Researcher: The target is 16 kDa phloem protein 1 from Rhodamnia argentea, possibly one domain of it. Residues are counted sequentially along each chain.
Target sequence: MPILMTEGILEVLLVNAEGIQHPHLIWKPTYYLIAECGAHVHRTKISSGKDDKAWWNEKFAFELQPSDFRNSTHLKIRIKKSGFFSQGTFAGETIIYLGGIFSEGLDRGSLEVEPAPYNVVLEDNTYRGQITLGLKFIANVCTNLK
Starting antibody Fv, heavy and light chains: VH: QVQLQESGPGLVAPSQSLSITCTVSGFPLTISEVNWVRQPPGKGLEWLGMIRRSGSTDYNSALKSRLSISKDNSKSQVFLKMNSLHTDDTARYYCARDRHSSLAYWGQGTTLTVSS VL: DIVLTQSPASLSASVGETVTITCRASGNVEFFLAWYQQKQGKSPQLLVYYASKLADGVPSRFSGSGSGTQYSLKINSLQPDDFGSYYCQHDNGDSWTFGGGTKLEIK

Backbone model:
Amino acid sequence: MPILMTEGILEVLLVNAEGIQHPHLIWKPTYYLIAECGAHVHRTKISSGKDDKAWWNEKFAFELQPSDFRNSTHLKIRIKKSGFFSQGTFAGETIIYLGGIFSEGLDRGSLEVEPAPYNVVLEDNTYRGQITLGLKFIANVCTNLK
Amino acid sequence: QVQLQESGPGLVAPSQSLSITCTVSGFPLTISEVNWVRQPPGKGLEWLGMIRRSGSTDYNSALKSRLSISKDNSKSQVFLKMNSLHTDDTARYYCARDRHSSLAYWGQGTTLTVSS
Amino acid sequence: DIVLTQSPASLSASVGETVTITCRASGNVEFFLAWYQQKQGKSPQLLVYYASKLADGVPSRFSGSGSGTQYSLKINSLQPDDFGSYYCQHDNGDSWTFGGGTKLEIK
Repeated sequence: MPILMTEGILEVLLVNAEGIQHPHLIWKPTYYLIAECGAHVHRTKISSGKDDKAWWNEKFAFELQPSDFRNSTHLKIRIKKSGFFSQGTFAGETIIYLGGIFSEGLDRGSLEVEPAPYNVVLEDNTYRGQITLGLKFIANVCTNLK
Repeated sequence: QVQLQESGPGLVAPSQSLSITCTVSGFPLTISEVNWVRQPPGKGLEWLGMIRRSGSTDYNSALKSRLSISKDNSKSQVFLKMNSLHTDDTARYYCARDRHSSLAYWGQGTTLTVSS
Repeated sequence: DIVLTQSPASLSASVGETVTITCRASGNVEFFLAWYQQKQGKSPQLLVYYASKLADGVPSRFSGSGSGTQYSLKINSLQPDDFGSYYCQHDNGDSWTFGGGTKLEIK
């Protein structure tokens, strides 16, 4: 008998973000993200700065139950500043709708969305910059041994 | 059922190296993060480091120069190596599986004694 | 790095009492705060994650609360099986830290 079963896995590949910092920077801030899908939460590592982008190259996952597919159809990502003067302050937000990914992934067994840019809503409600991430949903995952 | 089991040498001399193996079952390492935590006798818990599903690692900054974590996904094993052991490294060593930014599943731990 | 300070370091209480253990963070941990119970000679067991969510199988007489830098674990109607040590923990993304622990003893 399977000892542990998850009904699905949502994998997120967080690549980078750009255009989320103030254009007249005196310092080079770094960032972390808080990702939420229903009751599931993840805090990412702190980004590294290169080529005017914030980089993570971080893959993480949520182990989902059937109720998540019905009730938790959004991936909400909040971008927070990390740094001496700005630790934890809001930098931006994006919301990714998961309904289609879940429904098609359940039908096909899995669905992978290649990394793509998503627009970021800033605290002043302006629309500047973007976050690049990929998504993969794997349905009906059984973690049984061997 | 999710299980983690640590195995190590038990007793090691100072200045030598430690190798501990965490054998996991009930979940594949390709979808999970594993953390190492130690507890000296009569003391609290100390985080040592982690290995992510991708194989990337992070370590306790105070111990980073002496630690190495690796894994073999096909053998369902995670490895902790610690160099230049001191008697202060005497502790019970645990591996634990991360879920929701917390350690939902723990091994029973293995005791390491560092003594001449 | 975030430092977690637990209080009290030790606490005596009787079966049936309600106790509260606190964990103060050196910076805003944004609900990424978990609580563990460790009985003598055993591995730690997860009680609460994300500040207030109960882990599977944990009795509802346990509850977590807090925000920002101040968090608490409350245990209603202490049972004999509740005595042991309690730890808080924070996940900062690329580093994890534990509080110093609180030992809960039978009075």
Structures and binding effects here are all computed predictions; none has been measured. What happens with heavy R52H / light E30V?

Modeller: This variant is predicted to diminish binding, so the parent sequence stays as it is. In the parent, light Glu30, in CDR-L1, hydrogen-bonds to the target's Tyr32 and forms salt bridges with its Arg43 and Lys80. Heavy Arg52, in CDR-H2, only grazes target Lys45. The variant's pose is too uncertain to read new contacts from. Valine has no charge to offer two basic residues, which may explain the drop, but this pair cannot separate the two mutations.

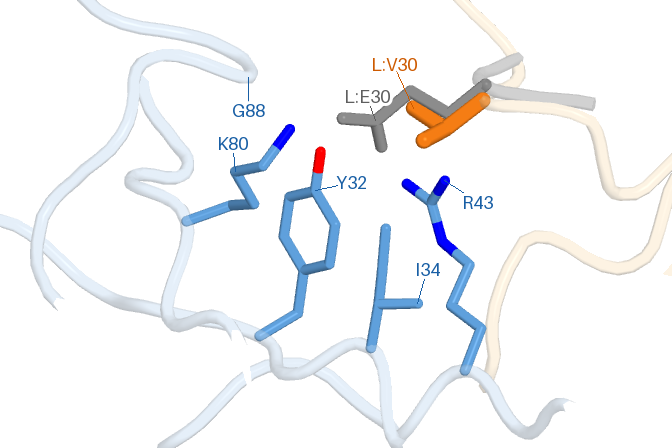
Light E30V laid onto the earlier design's pose, with the old side chain gray, the new one orange, and target Tyr32, Ile34, Arg43, Lys80 and Gly88 blue. Only one of the repeated predictions is pictured each time, with dashes for its possible hydrogen bonds; a bond that most other predictions lack is treated as absent in the text.

Researcher: On that same parent, what about heavy G26R / light F32Y / light N92T?

Modeller: It ranks lower in predicted binding, and the parent sequence is kept. Light Phe32, in CDR-L1, lies against target Ile34, Val41, His42 and Arg43, while light Asn92, in CDR-L3, hydrogen-bonds to Arg43. Heavy Gly26, in CDR-H1, is at the margin, near target Thr143. The model gives no dependable placement for the replacements. Tyrosine adds a polar hydroxyl to a ring that sits partly against hydrophobic residues, a possible cost, though any of the three mutations could be responsible.

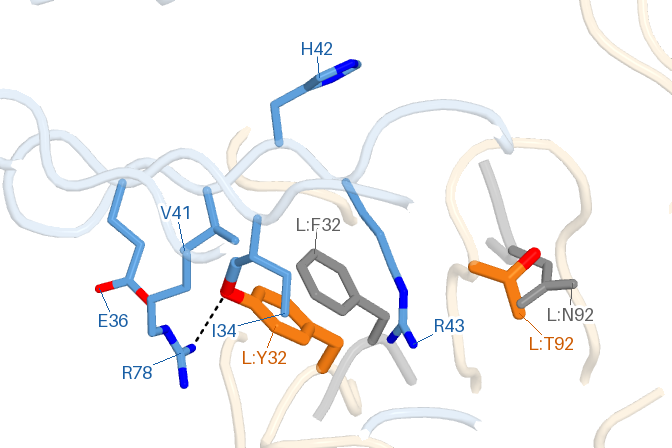
Light F32Y and N92T, with target Ile34, Glu36, Val41, His42, Arg43 and Arg78.

Researcher: And light Y50T / light G93S, again on the starting design?

Modeller: Predicted binding falls here too, leaving the parent sequence unchanged. Light Tyr50, in CDR-L2, packs against target Val41. Light Gly93, in CDR-L3, makes only slight contact with target Arg43, Thr44 and Lys45. How threonine and serine would sit is unclear from the model. Threonine is much smaller than tyrosine and may cover Val41 less well, but the effect of serine at 93 is not isolated.

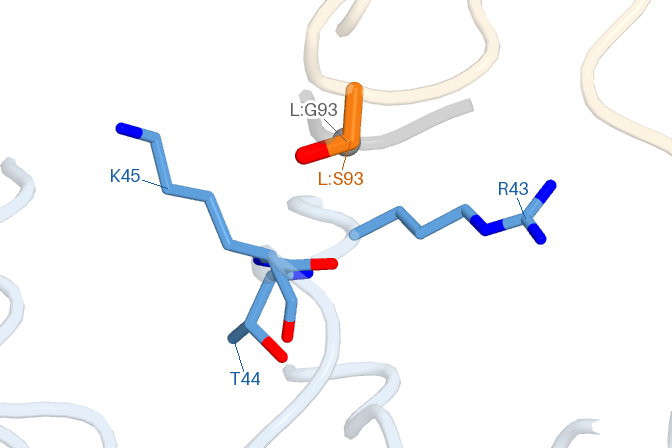
Light G93S, with target Arg43, Thr44 and Lys45.

Researcher: Does light E30I, as a single mutation, change the picture at that CDR-L1 position?

Modeller: It is predicted to diminish binding, and the parent sequence again stands. This time nothing else changes, so the loss belongs to position 30. Glu30 has its hydrogen bond to target Tyr32 and its salt bridges to Arg43 and Lys80; isoleucine can form neither kind of interaction through its side chain. The likely reason is that lost charge pairing, although the variant's own pose is not reliable enough to show what replaces it.

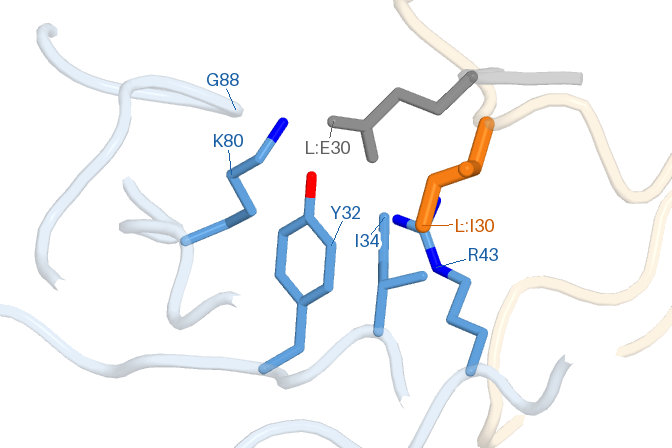
Light E30I laid onto the earlier design's pose, with target Tyr32, Ile34, Arg43, Lys80 and Gly88.

Researcher: Turning to CDR-H2, what does heavy R53L do?

Modeller: It is predicted to boost binding by a large margin and becomes the new parent sequence. Arg53 packs on target Lys59, Phe60 and Ala61, and its side chain hydrogen-bonds to the backbone of Lys59. Leu53 gives up that hydrogen bond but still packs on Lys59 and Phe60. Nearby, heavy Arg52 now packs on target Glu58, and heavy Ser54 hydrogen-bonds to it. A plausible reason is that leucine suits Phe60 while removing a positive charge from beside Lys59.

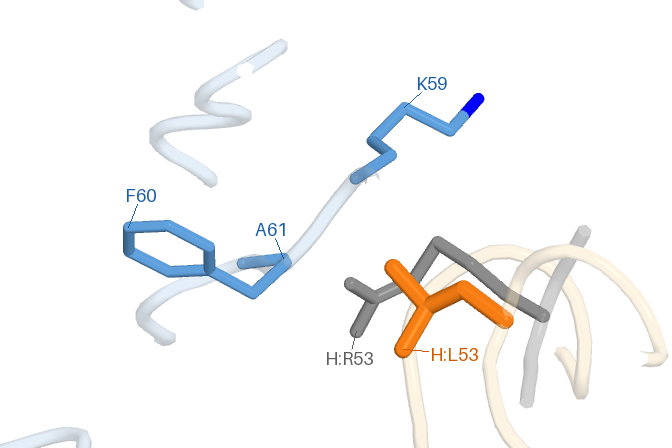
Heavy R53L, with target Lys59, Phe60 and Ala61.

Researcher: With Leu53 in place, how does heavy S101M / light D94E fare?

Modeller: This variant ranks higher in predicted binding and is carried forward as the parent sequence. In CDR-H3, Ser101 merely brushes target Val41, His42 and Arg43, whereas Met101 packs on His42 and Arg43. In CDR-L3, Asp94 packs on target Lys45; Glu94 keeps that contact, adds Ile46 and hydrogen-bonds to the Ile46 backbone. Light Lys53 also gains a hydrogen bond to the backbone of target Ala39.

There are costs: light Asn92 loses its hydrogen bond to Arg43, and heavy Arg52 comes close to the like-charged Lys45. Both new side chains are longer, which probably helps them reach more of the target, but the gain cannot be divided between them.

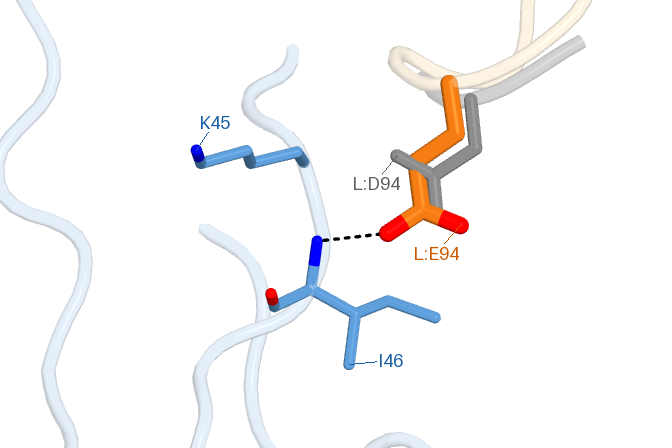
Light D94E, with target Lys45 and Ile46.

Researcher: Next to Leu53, what about heavy S54Y?

Modeller: Predicted binding is essentially level, so the mutation is not adopted. Ser54 hydrogen-bonds to target Glu58. Tyr54 instead packs on target Leu13 and Lys59, and heavy His100 loses its packing on target His40. The larger aromatic side chain finds new surface, but the lost contacts may offset it.

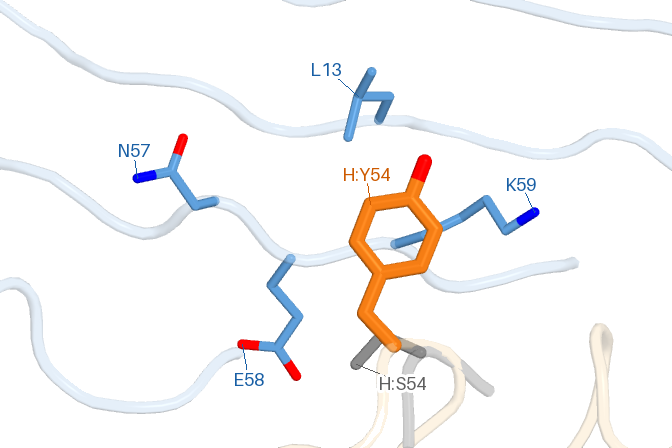
Heavy S54Y, with target Leu13, Asn57, Glu58 and Lys59.

Researcher: Now heavy S32E / heavy R99L / light Y50F, on the parent with Met101 and Glu94?

Modeller: The combination ranks lower in predicted binding, and the parent sequence is retained. Heavy Ser32 and Arg99 start with only marginal contacts near target Glu63, Arg99 also touching Gln65. Glu32 holds no lasting contact, and Leu99 keeps just a slight one with Glu63. Light Phe50 loses Tyr50's packing on Val41, and heavy His100 loses His40, while heavy Phe27 gains packing on Glu63. Placing a negative charge near acidic Glu63 may contribute, but the three mutations are not separated.

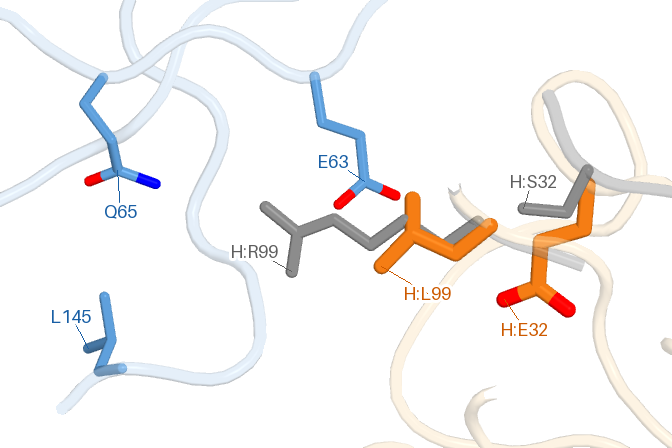
Heavy R99L and S32E, with target Glu63, Gln65 and Leu145.

Researcher: What if heavy Arg99 alone changes, as R99F?

Modeller: The variant is predicted to bind about as well as the parent sequence, which remains in use. Arg99, in CDR-H3, has only a light touch on target Glu63 and Gln65, and Phe99 has no stable contact at all. With so little interaction there to begin with, there is probably little to lose.

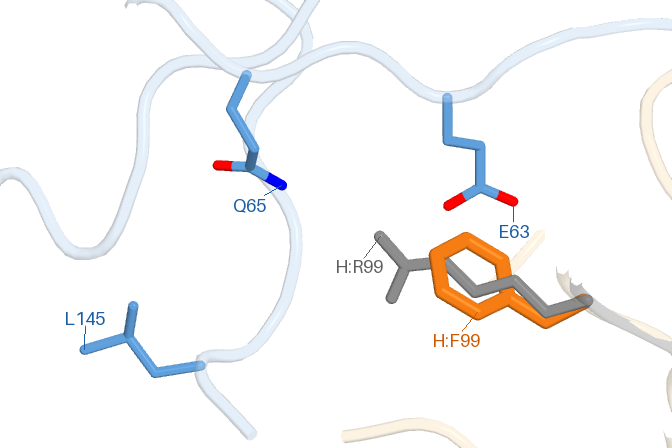
Heavy R99F, with target Glu63, Gln65 and Leu145.

Researcher: How does heavy L53I / light F32Y compare?

Modeller: It is predicted to diminish binding severely, so neither mutation is kept. Yet heavy Ile53 still packs on target Lys59 and Phe60, and light Tyr32 still packs on Ile34 and Arg43, losing only Val41. Light Tyr50 also leaves Val41, and light Lys53 loses its hydrogen bond to the Ala39 backbone. Heavy Met101 gains Val41, while heavy Glu33 comes close to the like-charged Glu58. That repulsion could add to the cost, but the contacts do not clearly account for so large a fall or assign it to one mutation.

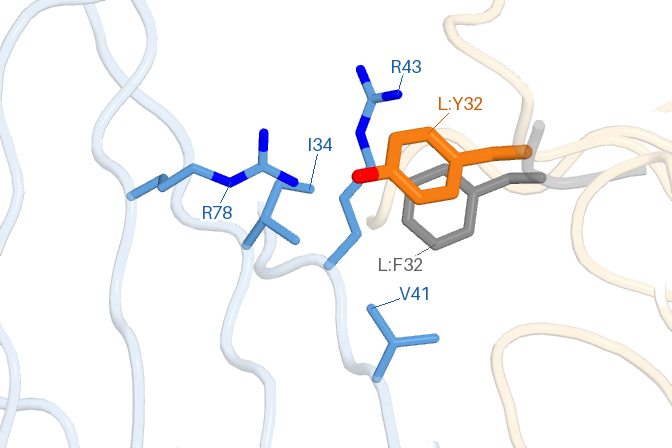
Light F32Y, with target Ile34, Val41, Arg43 and Arg78.

Researcher: And phenylalanine at that heavy position, in heavy L53F / heavy Y105R / light Y50F?

Modeller: This one also ranks far lower in predicted binding, and the parent sequence holds. Heavy Phe53 keeps Lys59 and Phe60 and even adds Ala61. Light Phe50 keeps its packing on Val41. Heavy Tyr105, in CDR-H3, only skims target Asn144 and Leu145, and Arg105 has no steady contact. The contacts do not explain the size of the loss, and no single mutation can be blamed.

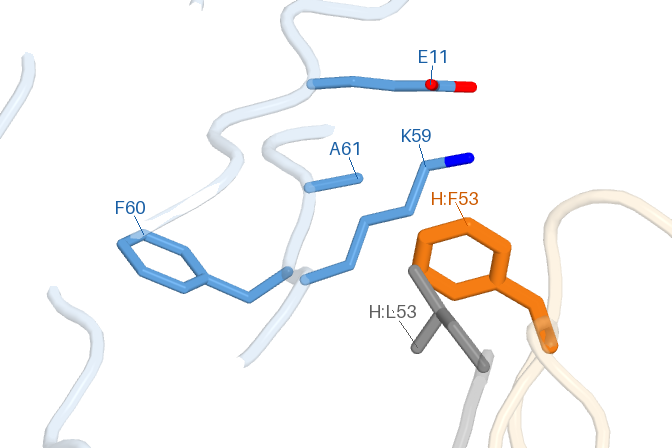
Heavy L53F, with target Glu11, Lys59, Phe60 and Ala61.

Researcher: What does heavy M101R do to the CDR-H3 contact?

Modeller: Predicted binding is roughly unchanged, and Met101 stays in the parent sequence. Met101 packs on target His42 and Arg43; Arg101 keeps only His42, perhaps because its positive charge is unwelcome beside Arg43. Elsewhere, light Tyr50 gains a hydrogen bond to the Val41 backbone, while heavy His100 loses His40 and light Lys53 loses its bond to the Ala39 backbone.

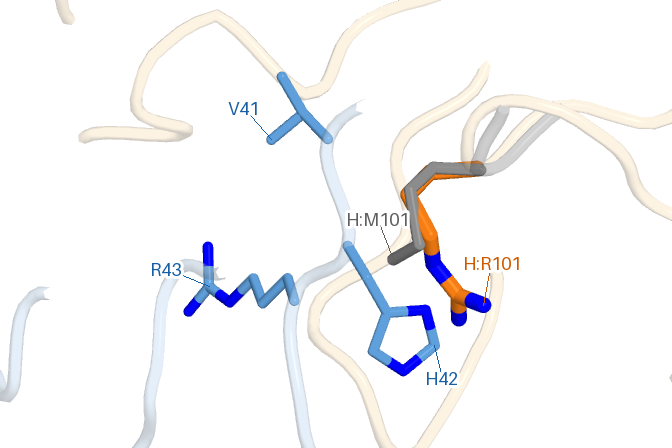
Heavy M101R, with target Val41, His42 and Arg43.

Researcher: What about a charge reversal in CDR-L3, light E94K?

Modeller: It is predicted to diminish binding, and Glu94 is retained. Glu94 packs on target Lys45 and Ile46 and hydrogen-bonds to the Ile46 backbone; Lys94 has no steady contact. Light Lys53 also loses its hydrogen bond to the Ala39 backbone. The probable reason is repulsion between the new lysine and Lys45, and here the mutation stands alone.

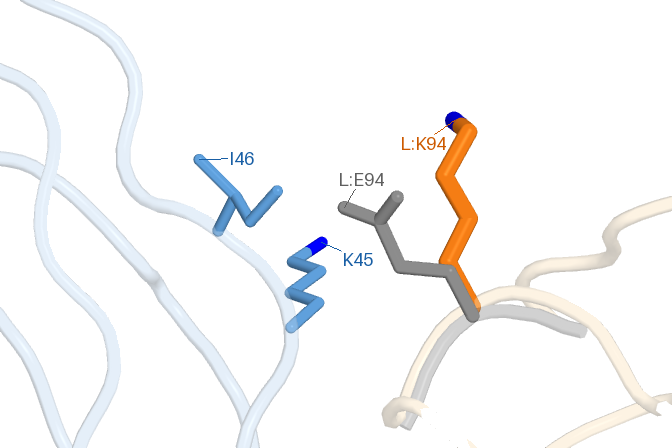
Light E94K, with target Lys45 and Ile46.

Researcher: Finally, heavy L53I / heavy H100D / light F31I?

Modeller: The variant is predicted to boost binding and replaces the parent sequence. Heavy Ile53 packs on target Lys59 and Phe60, as Leu53 does, and adds Ala61. Heavy His100 packs on target His40, whereas Asp100 hydrogen-bonds to it. Light Phe31 has no steady contact, but Ile31 packs on Val41. Heavy Arg99 gains packing on Glu63, and light Tyr50 gains a hydrogen bond to the Val41 backbone; light Lys53 loses its bond to the Ala39 backbone. The added contacts may together explain the gain, without showing which mutation matters most.

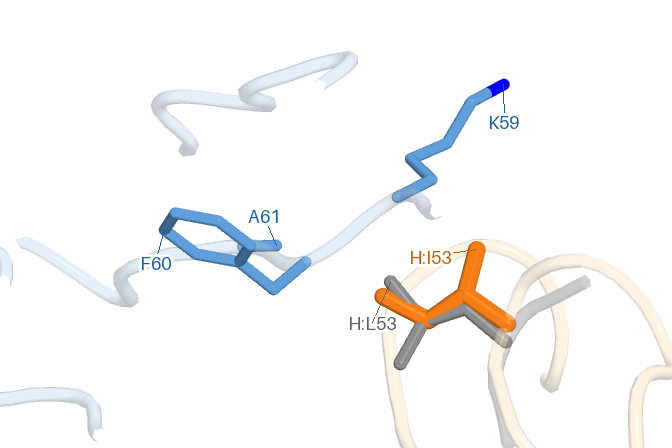
Heavy L53I, with target Lys59, Phe60 and Ala61.

Researcher: Which design is best overall, and what does this target want from a binder?

Modeller: The best is this last variant, predicted to bind far better than the starting design.
Final antibody Fv, heavy and light chains: VH: QVQLQESGPGLVAPSQSLSITCTVSGFPLTISEVNWVRQPPGKGLEWLGMIRISGSTDYNSALKSRLSISKDNSKSQVFLKMNSLHTDDTARYYCARDRDMSLAYWGQGTTLTVSS VL: DIVLTQSPASLSASVGETVTITCRASGNVEIFLAWYQQKQGKSPQLLVYYASKLADGVPSRFSGSGSGTQYSLKINSLQPDDFGSYYCQHDNGESWTFGGGTKLEIK

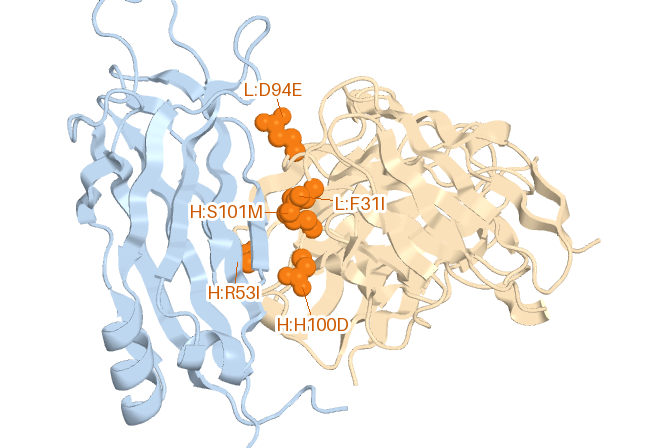
The whole final complex, target pale blue and binder pale orange, with side chains that differ from the start shown as orange spheres.

The predictions favor matching charge on the light chain. Position 30 wants an acid to meet target Arg43 and Lys80: isoleucine alone lowers predicted binding. Position 94 also wants an acid, beside Lys45; lysine alone is unfavorable, and glutamate in place of aspartate appears only in a favorable pair.

Heavy position 53 favors leucine over arginine against Lys59 and Phe60. Isoleucine is less certain, appearing in one much weaker pair and in the best design; phenylalanine appears only in a much weaker trio. Heavy Arg97, never varied, keeps a modelled salt bridge with Glu63.

Light Phe32 and Tyr50 are best left alone, with some doubt: they cover Val41 and its neighbors, and every variant changing either ranks lower, but always alongside other mutations. Heavy 54, 99 and 101 look more tolerant, since tyrosine, phenylalanine and arginine there, each tested singly, leave predicted binding about level. Heavy Asp100 and light Ile31 are promising but untested alone.

Above all, the predictions advise against giving up the acid at light 30 or putting a positive charge at light 94.